# An antibody Fv against an S4 domain-containing protein

How does an antibody grip a surface where greasy side chains lie among acidic ones and exposed backbone? Covering leucine or valine is generally favorable, but polar groups stripped of water need new partners. This site on an RNA-binding S4 domain-containing protein from Alphaproteobacteria poses that problem across strands, loops and a short helix.

Target sequence: MTDTPTLRLDVWLWRTRFFKTRALSGTYIRKRGVRLTRNGQTRRVNKPGTAICVGDVVTLARGAHIRTVEVLDLGTRRGPAEEAAAMYTTLETDT

Starting Fv: VH: EVQLLESGGGLVQPGGSLRLSCAASGFKVSKAEMSWVRQAPGKGLEWVSSIKEDRDYKYYADSVKGRFTISRDNSKNTLYLQMNSLRAEDTAVYYCARLFLLIVAGLRPIQVWGQGTTVTVSS VL: QAVLTQPASLSASPGASASLTCTLRSGISVGSKLVYWYQQKPGSPPQYLLRYYSDSNKQQGSGVPSRFSGSKDASANAGILLISGLQSEDEADYYCMIIHGISIVFGGGTKLTVL

Predicted starting complex, target first:
């Protein structure tokens, strides 16, 4: 059909400003893992190079808070905060 | 039950101002990305503005940037659209919408639109 | 140059299939976009039908019959909404939508007439 673009998870979490540096992003993924939901199936990933695509759901801890977000855009750069926030949407977390 | 109810539409002269409200029930607007979408008579849908749930990042279509302001009051669970410097081309039905909802495992996705409120800008 | 282009109208017979296209502007690849589809009947707000990225990454809206499906035509740079087994209640306006940068963009809409 069409090519499915992907991006490394560590790069995406850096572009979206969940982490200040790509190194911090990679360290978090390796040490704590990230939950990745695709096609209704959730798995824990701990490789920073894990490929993600638009439509994936990513769950991670930021301090005391759990963030569950859907990937809306892979982006092209780590831009300003407003650009970064447009790359995802937050899902309900009170279940 | 998830519902959105818009209000505040009306007739206004060019250059005037109007504030639309959107009361939400069944979910917290503080936890969702919320949007305004309009539809001019006989025309298609046009996205107007969105507000993110965290840090209140706000996005606007070029056609309204600088004139419209999206905001919300989390204590009233209500979304607002402040419209200033109104023009004839702003005449439309304005919908409040939650366009992005993905519920993980065991839940079904639900997008919600209000019924709309009509804004008419005419001399 | 509109970001999304839809034909203004389309007619098809009851029981037949209708294929509604949503063509992306040159420079934006349909392969990199979730394509959302909405139905709107006169006097009513739009209703979400489905979204499509790939056959392994798609979502049907709540209560939307399985005769509505999404796909993509890469050679035409287009999203496709297929409605099979057309019924009279399928007569409506249909909009596609994508996220482009910080913006949400709708197509101009297609009026589907069921003869």
């Amino acid at each position: 059909m069409t090519d499915t673009p992907t991006l490394r998870l560590d790069v995406w979490l850096w572009r979206t400003r969940f982490f200040k540096t790509r190194a911090l992003s990679g360290t978090y993924i390796r040490k704590r893992g990230v939950r990745l939901t695709r096609n209704g199936q959730t798995r824990r990933v701990n490789k920073p190079g894990t490929a993600i695509c638009v439509g994936d759901v990513v769950t991670l801890a930021r301090g005391a808070h759990i963030r569950t977000v859907e990937v809306l855009d892979l982006g092209t750069r780590r831009g300003p905060a407003e650009e970064a926030a447009a790359m995802y949407t937050t899902l309900e977390t009170d279940t | 039950e998830v519902q959105l109810l818009e209000s505040g539409g009306g007739l206004v002269q060019p250059g005037g101002s109007l504030r639309l409200s959107c009361a939400a029930s069944g979910f917290k607007v503080s936890k969702a990305e919320m949007s305004w979408v309009r539809q001019a008579p006989g025309k298609g849908l046009e996205w107007v503005s969105s507000i993110k749930e965290d840090r209140d990042y706000k996005y606007y279509a070029d056609s309204v940037k600088g004139r419209f302001t999206i905001s919300r009051d989390n204590s009233k669970n209500t979304l607002y659209l402040q419209m200033n410097s109104l023009r004839a081309e702003d005449t439309a039905v304005y919908y409040c919408a939650r366009l992005f909802l993905l519920i993980v495992a065991g839940l079904r996705p639900i997008q919600v639109w209000g019924q709309g409120t009509t804004v008419t800008v005419s001399s | 140059q509109a970001v999304l282009t839809q034909p203004a109208s389309l007619s098809a017979s009851p029981g037949a299939s209708a294929s509604l296209t949503c063509t992306l502007r040159s420079g934006i690849s349909v392969g990199s976009k979730l394509v959302y589809w909405y139905q709107q009947k006169p006097g009513s707000p739009p209703q979400y039908l489905l979204r499509y990225y790939s056959d392994s990454n798609k979502q049907q809206g709540s209560g939307v019959p399985s005769r509505f499906s999404g796909s993509k035509d890469a050679s035409a740079n287009a999203g496709i909404l297929l409605i099979s087994g057309l019924q009279s209640e399928d007569e409506a306006d249909y909009y596609c939508m994508i996220i482009h940068g910080i913006s949400i963009v709708f197509g101009g809409g297609t009026k589907l007439t069921v003869l």

All structures and binding effects described here come from computation, not experiment. Numbering runs sequentially along each chain rather than following an antibody scheme. Binder residues carry the label VH or VL. Each variant is made from and compared with the current lead, the best design so far, which is initially the starting Fv.

## CDR-H3 and the VL loops

What does VH p.Leu102Val do in CDR-H3?

Predicted binding is about the same, and the starting Fv remains the current lead. Valine rests against target Leu91 as leucine does, so the shorter hydrophobic side chain appears sufficient for this contact.

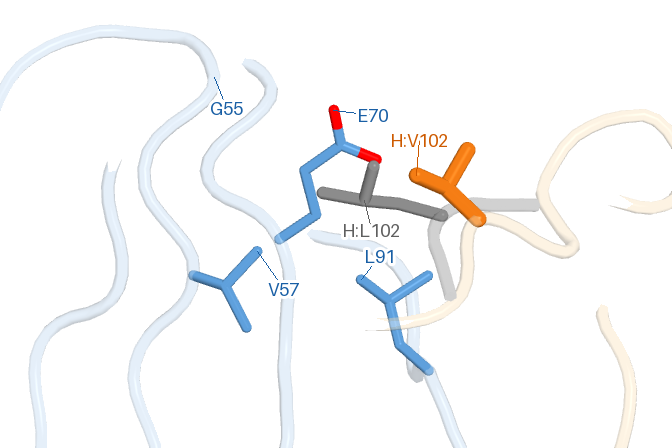
VH p.Leu102Val is shown with the old side chain in gray, the new one in orange, and target Gly55, Val57, Glu70 and Leu91 in blue. The close-ups each come from a single predicted structure, whose polar contacts are dashed; the text counts only contacts that most of the models share.

How does VH p.Leu101Asp + VL p.Gly31Asp + VL p.Ile99Glu + VL p.Ile102Tyr fare?

Predicted binding is far weaker, and the variant is dropped. Beforehand, VL Ile99 and Ile102 in CDR-L3 lie against target Leu72 and Ala86, respectively. VL Gly31 in CDR-L1 grazes target Pro5, and VH Leu101 in CDR-H3 has no consistent partner.

The variant cannot be placed reliably on the target, so its contacts are unknown. Adding carboxylates near an acidic surface, including one beside a leucine, is plausibly costly, but no single substitution can be blamed.

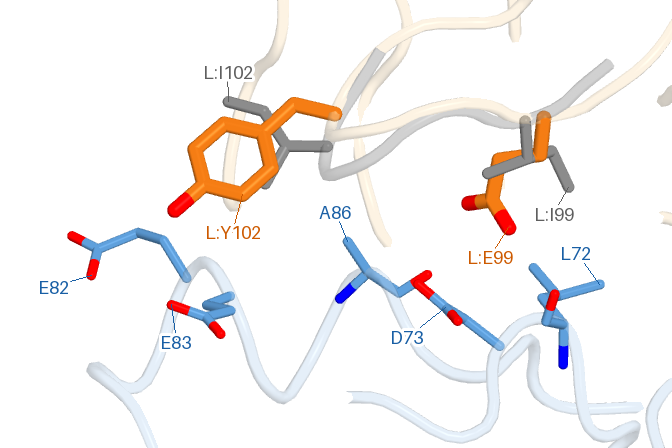
VL p.Ile102Tyr + VL p.Ile99Glu is shown with target Leu72, Asp73, Glu82, Glu83 and Ala86.

What follows from VL p.Asn57Ser in CDR-L2?

Predicted binding is stronger, and this variant becomes the current lead. Serine keeps asparagine's hydrogen bond to the backbone of target Val54. Nearby, VL Ser54 gains packing and a hydrogen bond with target Thr4, while VH Glu33 loses its hydrogen bond to target Thr89. The smaller polar side chain may let CDR-L2 settle more closely while still satisfying the target backbone.

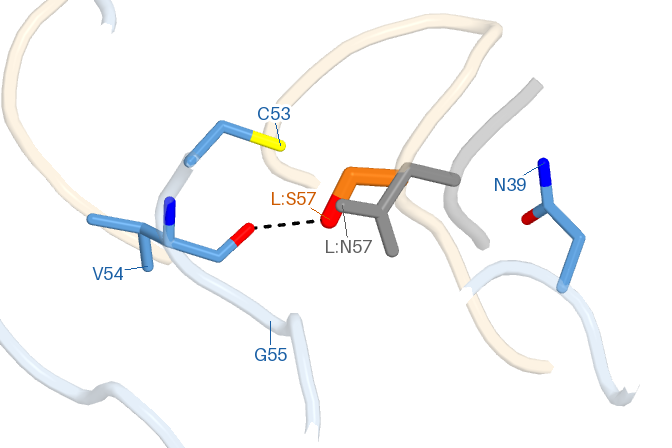
VL p.Asn57Ser appears with target Asn39, Cys53, Val54 and Gly55.

## CDR-H2, CDR-H3 and CDR-L1

Does VH p.Asp54Glu, a longer acid in CDR-H2, make a difference?

Predicted binding holds level, so aspartate stays. Either residue forms a salt bridge with target Arg67 and a hydrogen bond with target Tyr88, suggesting that the carboxylate finds its partners at either length.

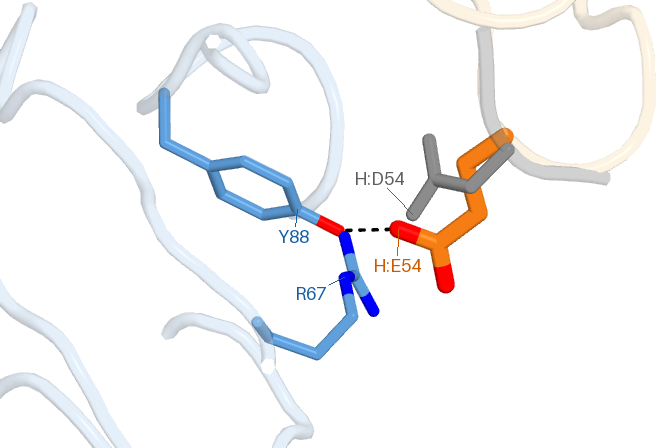
VH p.Asp54Glu is drawn with target Arg67 and Tyr88.

What happens when VH p.Leu102Phe puts a ring into CDR-H3?

There is little change in predicted binding, and leucine is retained. In the current lead it lies against target Glu92, which phenylalanine only brushes. That packing seems to contribute little, and the ring finds no substantial replacement.

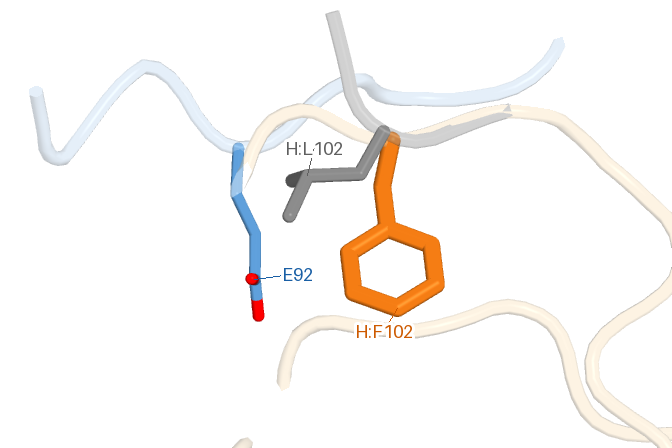
VH p.Leu102Phe is shown with target Glu92.

How does VL p.Leu34Met in CDR-L1 compare?

It gives stronger predicted binding and is carried forward. Methionine packs against target Val54, as leucine does. Elsewhere, VH Glu33 regains its hydrogen bond to target Thr89, VL Tyr53 gains packing with target Cys53, and VL Ile102 with target Ala86. VL Tyr53 loses its packing with target Pro5, and VL Ser54 its hydrogen bond to target Thr4. A flexible, unbranched side chain may fit the valine better and let its neighbors adjust.

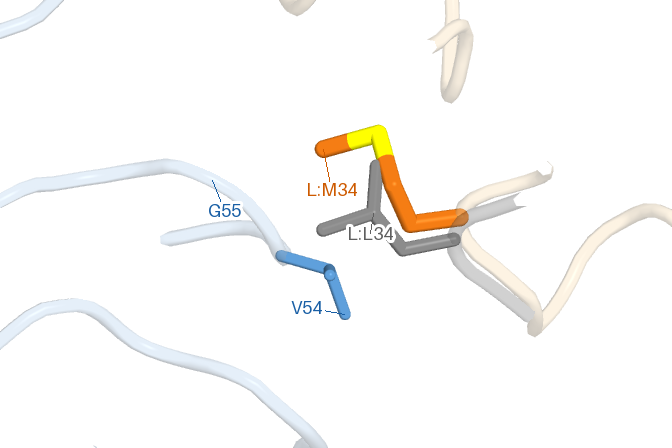
VL p.Leu34Met appears with target Val54 and Gly55.

What is the effect of VH p.Val104Leu in CDR-H3?

Predicted binding is essentially unchanged, and valine stays. It skims target Val57, Thr68 and Leu91, whereas leucine makes no lasting contact. The extra carbon apparently finds no pocket to fill.

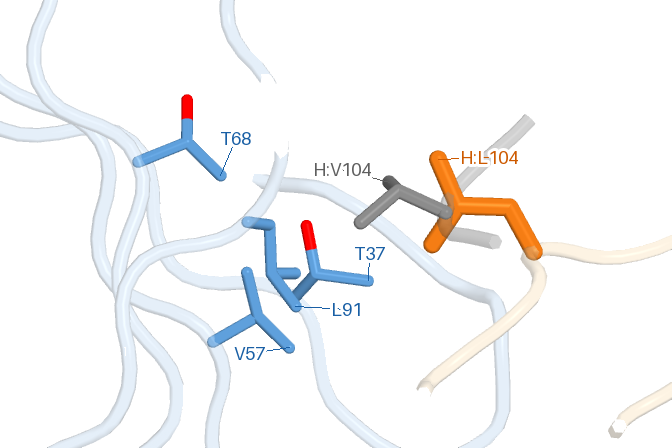
VH p.Val104Leu is drawn with target Thr37, Val57, Thr68 and Leu91.

Does adding a side chain to CDR-L1 with VL p.Gly31Ser matter?

The variant is predicted to bind about as well, so glycine remains. Glycine lightly touches target Pro5, and serine lightly touches target Asp3 and Pro5. A small polar group at this edge probably stays mostly in water.

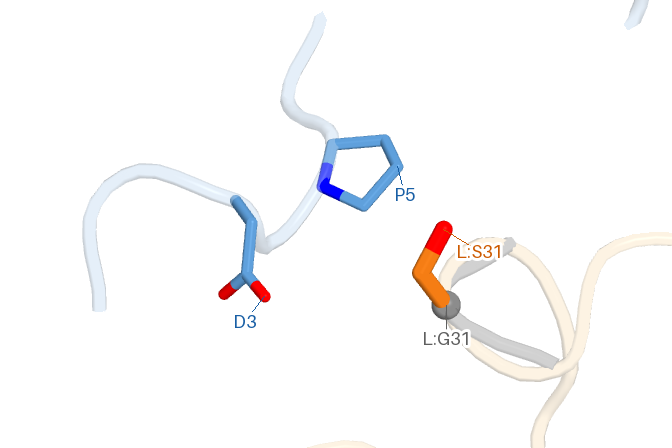
VL p.Gly31Ser is shown with target Asp3 and Pro5.

What about removing one from CDR-H3 with VH p.Ile103Gly?

Predicted binding hardly moves, and the current lead stands. Isoleucine's glancing contact with target Asp94 gives way to glycine's glancing contact with target Glu92. Hydrophobic bulk seems dispensable at this position.

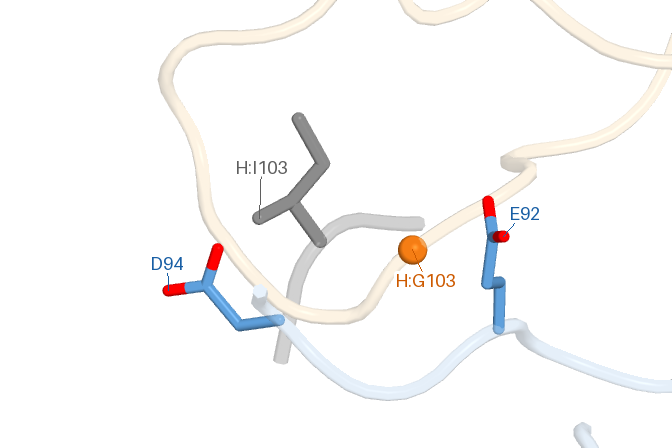
VH p.Ile103Gly appears with target Glu92 and Asp94.

How does VH p.Leu102Val behave now that VL Ser57 and Met34 are present?

Predicted binding is again similar, and leucine is kept. In this background, either CDR-H3 side chain merely grazes target Leu91. Together with the phenylalanine variant, this suggests a loose fit that accepts several hydrophobic shapes.

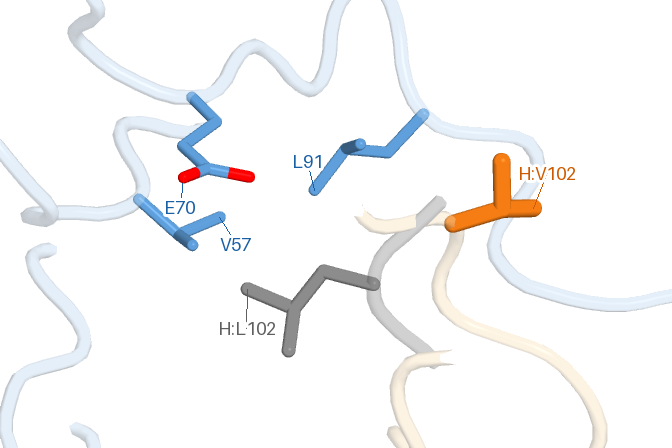
VH p.Leu102Val is drawn with target Val57, Glu70 and Leu91.

## The target's strands, helix and amino terminus

What comes of VH p.Glu53Gln + VH p.Leu101Gly + VH p.Ile103Asp + VL p.Ile99Leu?

Predicted binding is stronger, and all four substitutions enter the current lead. In CDR-H2, VH Gln53 keeps glutamate's packing against target Thr90 and the hydrogen bond to its backbone. It gives up the bond to that threonine's side chain and replaces packing against target Thr89 with a hydrogen bond.

In CDR-H3, VH Gly101 hydrogen-bonds through its backbone to target Glu70, whereas leucine has no stable contact. VH Asp103 brushes target Leu91, where isoleucine brushes target Asp94. In CDR-L3, VL Leu99 preserves the packing against target Leu72.

Elsewhere, VH Asp54 gains a hydrogen bond to target Thr90, VH Leu102 settles against target Glu70, and VH Ala105 forms a backbone-to-backbone hydrogen bond with target Gly40. Glycine's flexibility may bring the CDR-H3 backbone within reach of the target, but no substitution is isolated here.

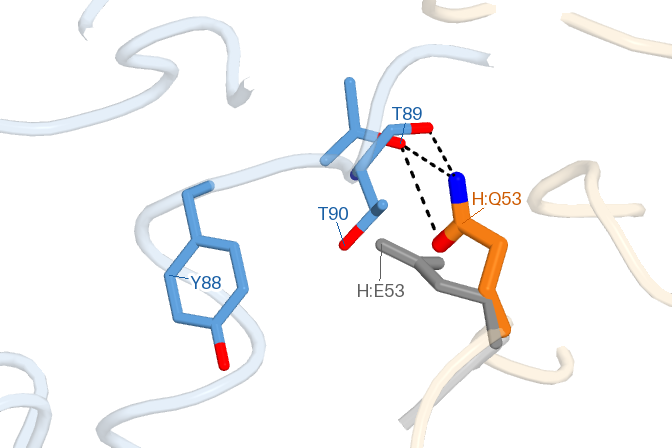
VH p.Glu53Gln is shown with target Tyr88, Thr89 and Thr90.

What does the positive charge of VH p.Tyr57Arg do in CDR-H2?

It leaves predicted binding about level, and tyrosine stays. The ring lies across target Ala81, Glu82 and Ala85 on the helix. Arginine packs only against Ala81 and forms no salt bridge. The contacts do not explain why the reduced packing is tolerated.

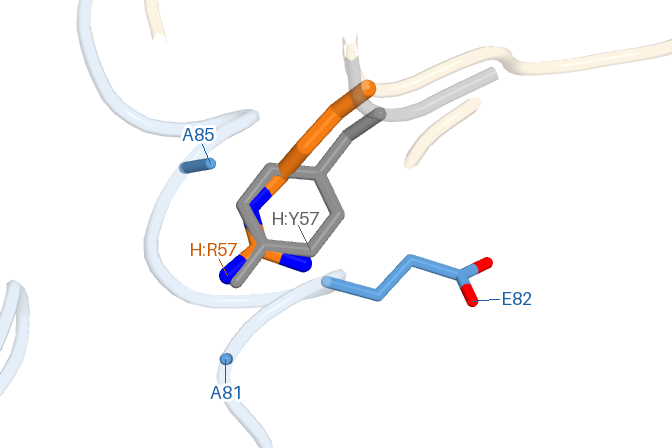
VH p.Tyr57Arg appears with target Ala81, Glu82 and Ala85.

And the charge reversal VL p.Asp55Lys in CDR-L2?

No appreciable change in predicted binding follows, so aspartate remains. Neither residue engages the target steadily, which probably explains why either charge is accepted.

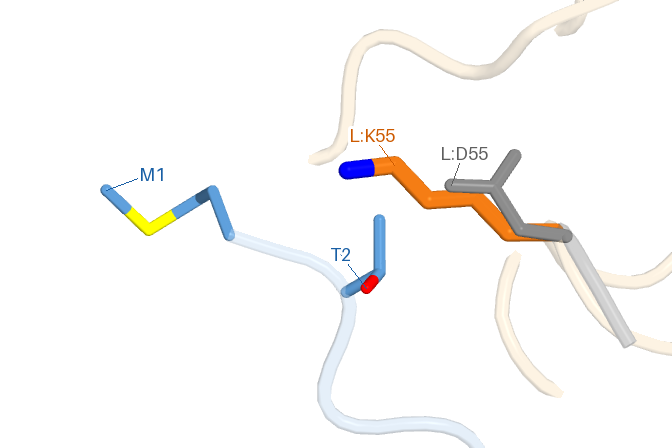
VL p.Asp55Lys is drawn with target Met1 and Thr2.

## CDR-H3 and its surroundings

How does VH p.Gly101Met + VH p.Gly106Asn + VL p.Ser32Phe + VL p.Met34Leu compare?

Predicted binding is weaker, and the set is discarded. In CDR-H3, VH Met101 loses glycine's backbone hydrogen bond to target Glu70 and only skims target Leu91 and Glu92. VH Asn106 loses glycine's faint contacts with target Thr37, Asn39, Gly40 and Val57. The bond between VH Ala105 and target Gly40 also disappears.

In CDR-L1, VL Phe32 packs against target Pro5, where serine grazes target Pro5, Val54 and Asp73. VL Leu34 still meets target Val54. Replacing the glycines may hinder the approach of CDR-H3, but the variant also undoes the favorable methionine substitution in VL, so the cause is unresolved.

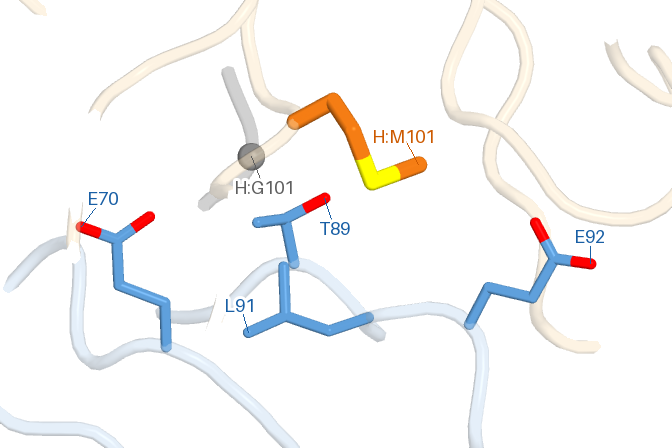
VH p.Gly101Met is shown with target Glu70, Thr89, Leu91 and Glu92.

What results from the polar substitution VH p.Leu107Asn in CDR-H3?

Predicted binding is comparable, and leucine stays. Leucine covers target Asn39 and Gly40, while asparagine covers only Gly40. The backbone hydrogen bonds from VH Gly101 to target Glu70 and from VH Ala105 to target Gly40 vanish, and VH Leu102 gains packing with target Leu91. The loop may have an alternative arrangement of similar worth.

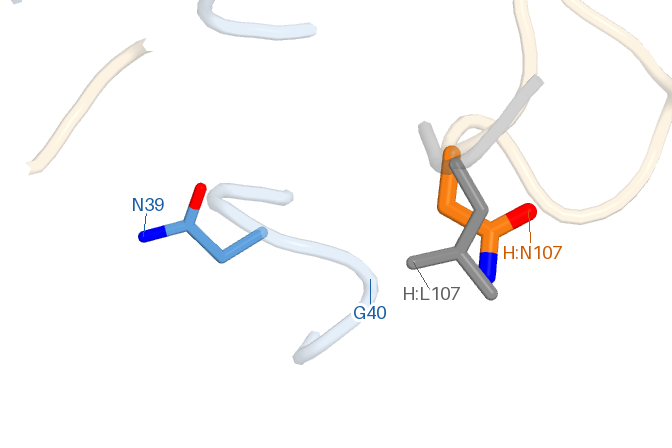
VH p.Leu107Asn appears with target Asn39 and Gly40.

What does VL p.Arg51Ser do in the framework?

Predicted binding stays much the same, and arginine is retained. Its salt bridge to target Glu70 is lost, and serine finds no regular partner. The backbone bonds of VH Gly101 and Ala105 also go, as does VH Leu107's packing with target Asn39, while VH Leu102 picks up target Leu91. The salt bridge may barely repay the cost of removing water from its charges.

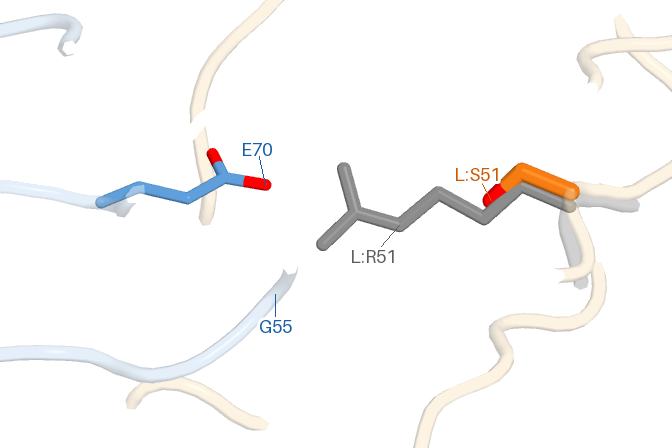
VL p.Arg51Ser is drawn with target Gly55 and Glu70.

Does neutralizing an acid in CDR-H1 with VH p.Glu33Gln matter?

The variant roughly matches the current lead in predicted binding and is not adopted. Acid and amide both hydrogen-bond to target Thr89, so the charge seems unnecessary. Again, VH Gly101 and Ala105 lose their backbone bonds, VH Leu107 stops packing against target Asn39, and VH Leu102 gains packing with target Leu91.

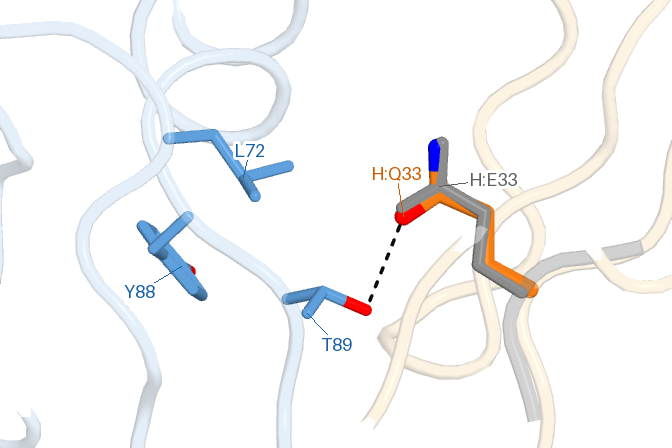
VH p.Glu33Gln is shown with target Leu72, Tyr88 and Thr89.

## The whole interface

The best design overall carries VH p.Glu53Gln + VH p.Leu101Gly + VH p.Ile103Asp + VL p.Leu34Met + VL p.Asn57Ser + VL p.Ile99Leu. Its predicted binding is far stronger than that of the starting Fv, and its interface is modelled with confidence.

Final Fv: VH: EVQLLESGGGLVQPGGSLRLSCAASGFKVSKAEMSWVRQAPGKGLEWVSSIKQDRDYKYYADSVKGRFTISRDNSKNTLYLQMNSLRAEDTAVYYCARLFGLDVAGLRPIQVWGQGTTVTVSS VL: QAVLTQPASLSASPGASASLTCTLRSGISVGSKMVYWYQQKPGSPPQYLLRYYSDSSKQQGSGVPSRFSGSKDASANAGILLISGLQSEDEADYYCMILHGISIVFGGGTKLTVL

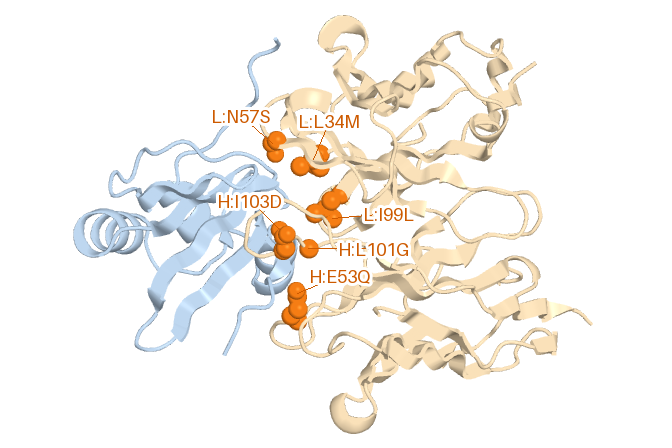
The final complex shows the target in pale blue and the binder in pale orange, with side chains that differ from the start as orange spheres.

The predictions favor hydrophobic cover for the target's nonpolar patches: VL Met34 and Tyr53 on target Val54, VH Phe100 and VL Leu99 on target Leu72, and VH Tyr59 and VL Ile102 on the helix. Around these, they favor polar partners: VL Ser57 for the backbone of target Val54, and VH Glu33, Lys52, Gln53 and Asp54 for the target strand from Tyr88 to Thr90. Either acid at VH 54 also pairs with target Arg67.

The clearest individual preferences are flexible methionine at VL 34 and small, polar serine at VL 57. Glycines at VH 101 and 106 have support only from combined substitutions, and the CDR-H3 backbone bonds can be exchanged for other contacts at little predicted cost. VH Lys52, Tyr59 and Phe100 and VL Tyr53 are never varied, so their roles rest on modelled contacts alone.

The predictions offer no clear reward for extra bulk at VH 102 or 104, or for positive charge at VH 57 or VL 55. They caution against combinations that add acids while disturbing the hydrophobic residues of CDR-L3, or that replace the CDR-H3 glycines while giving up VL Met34.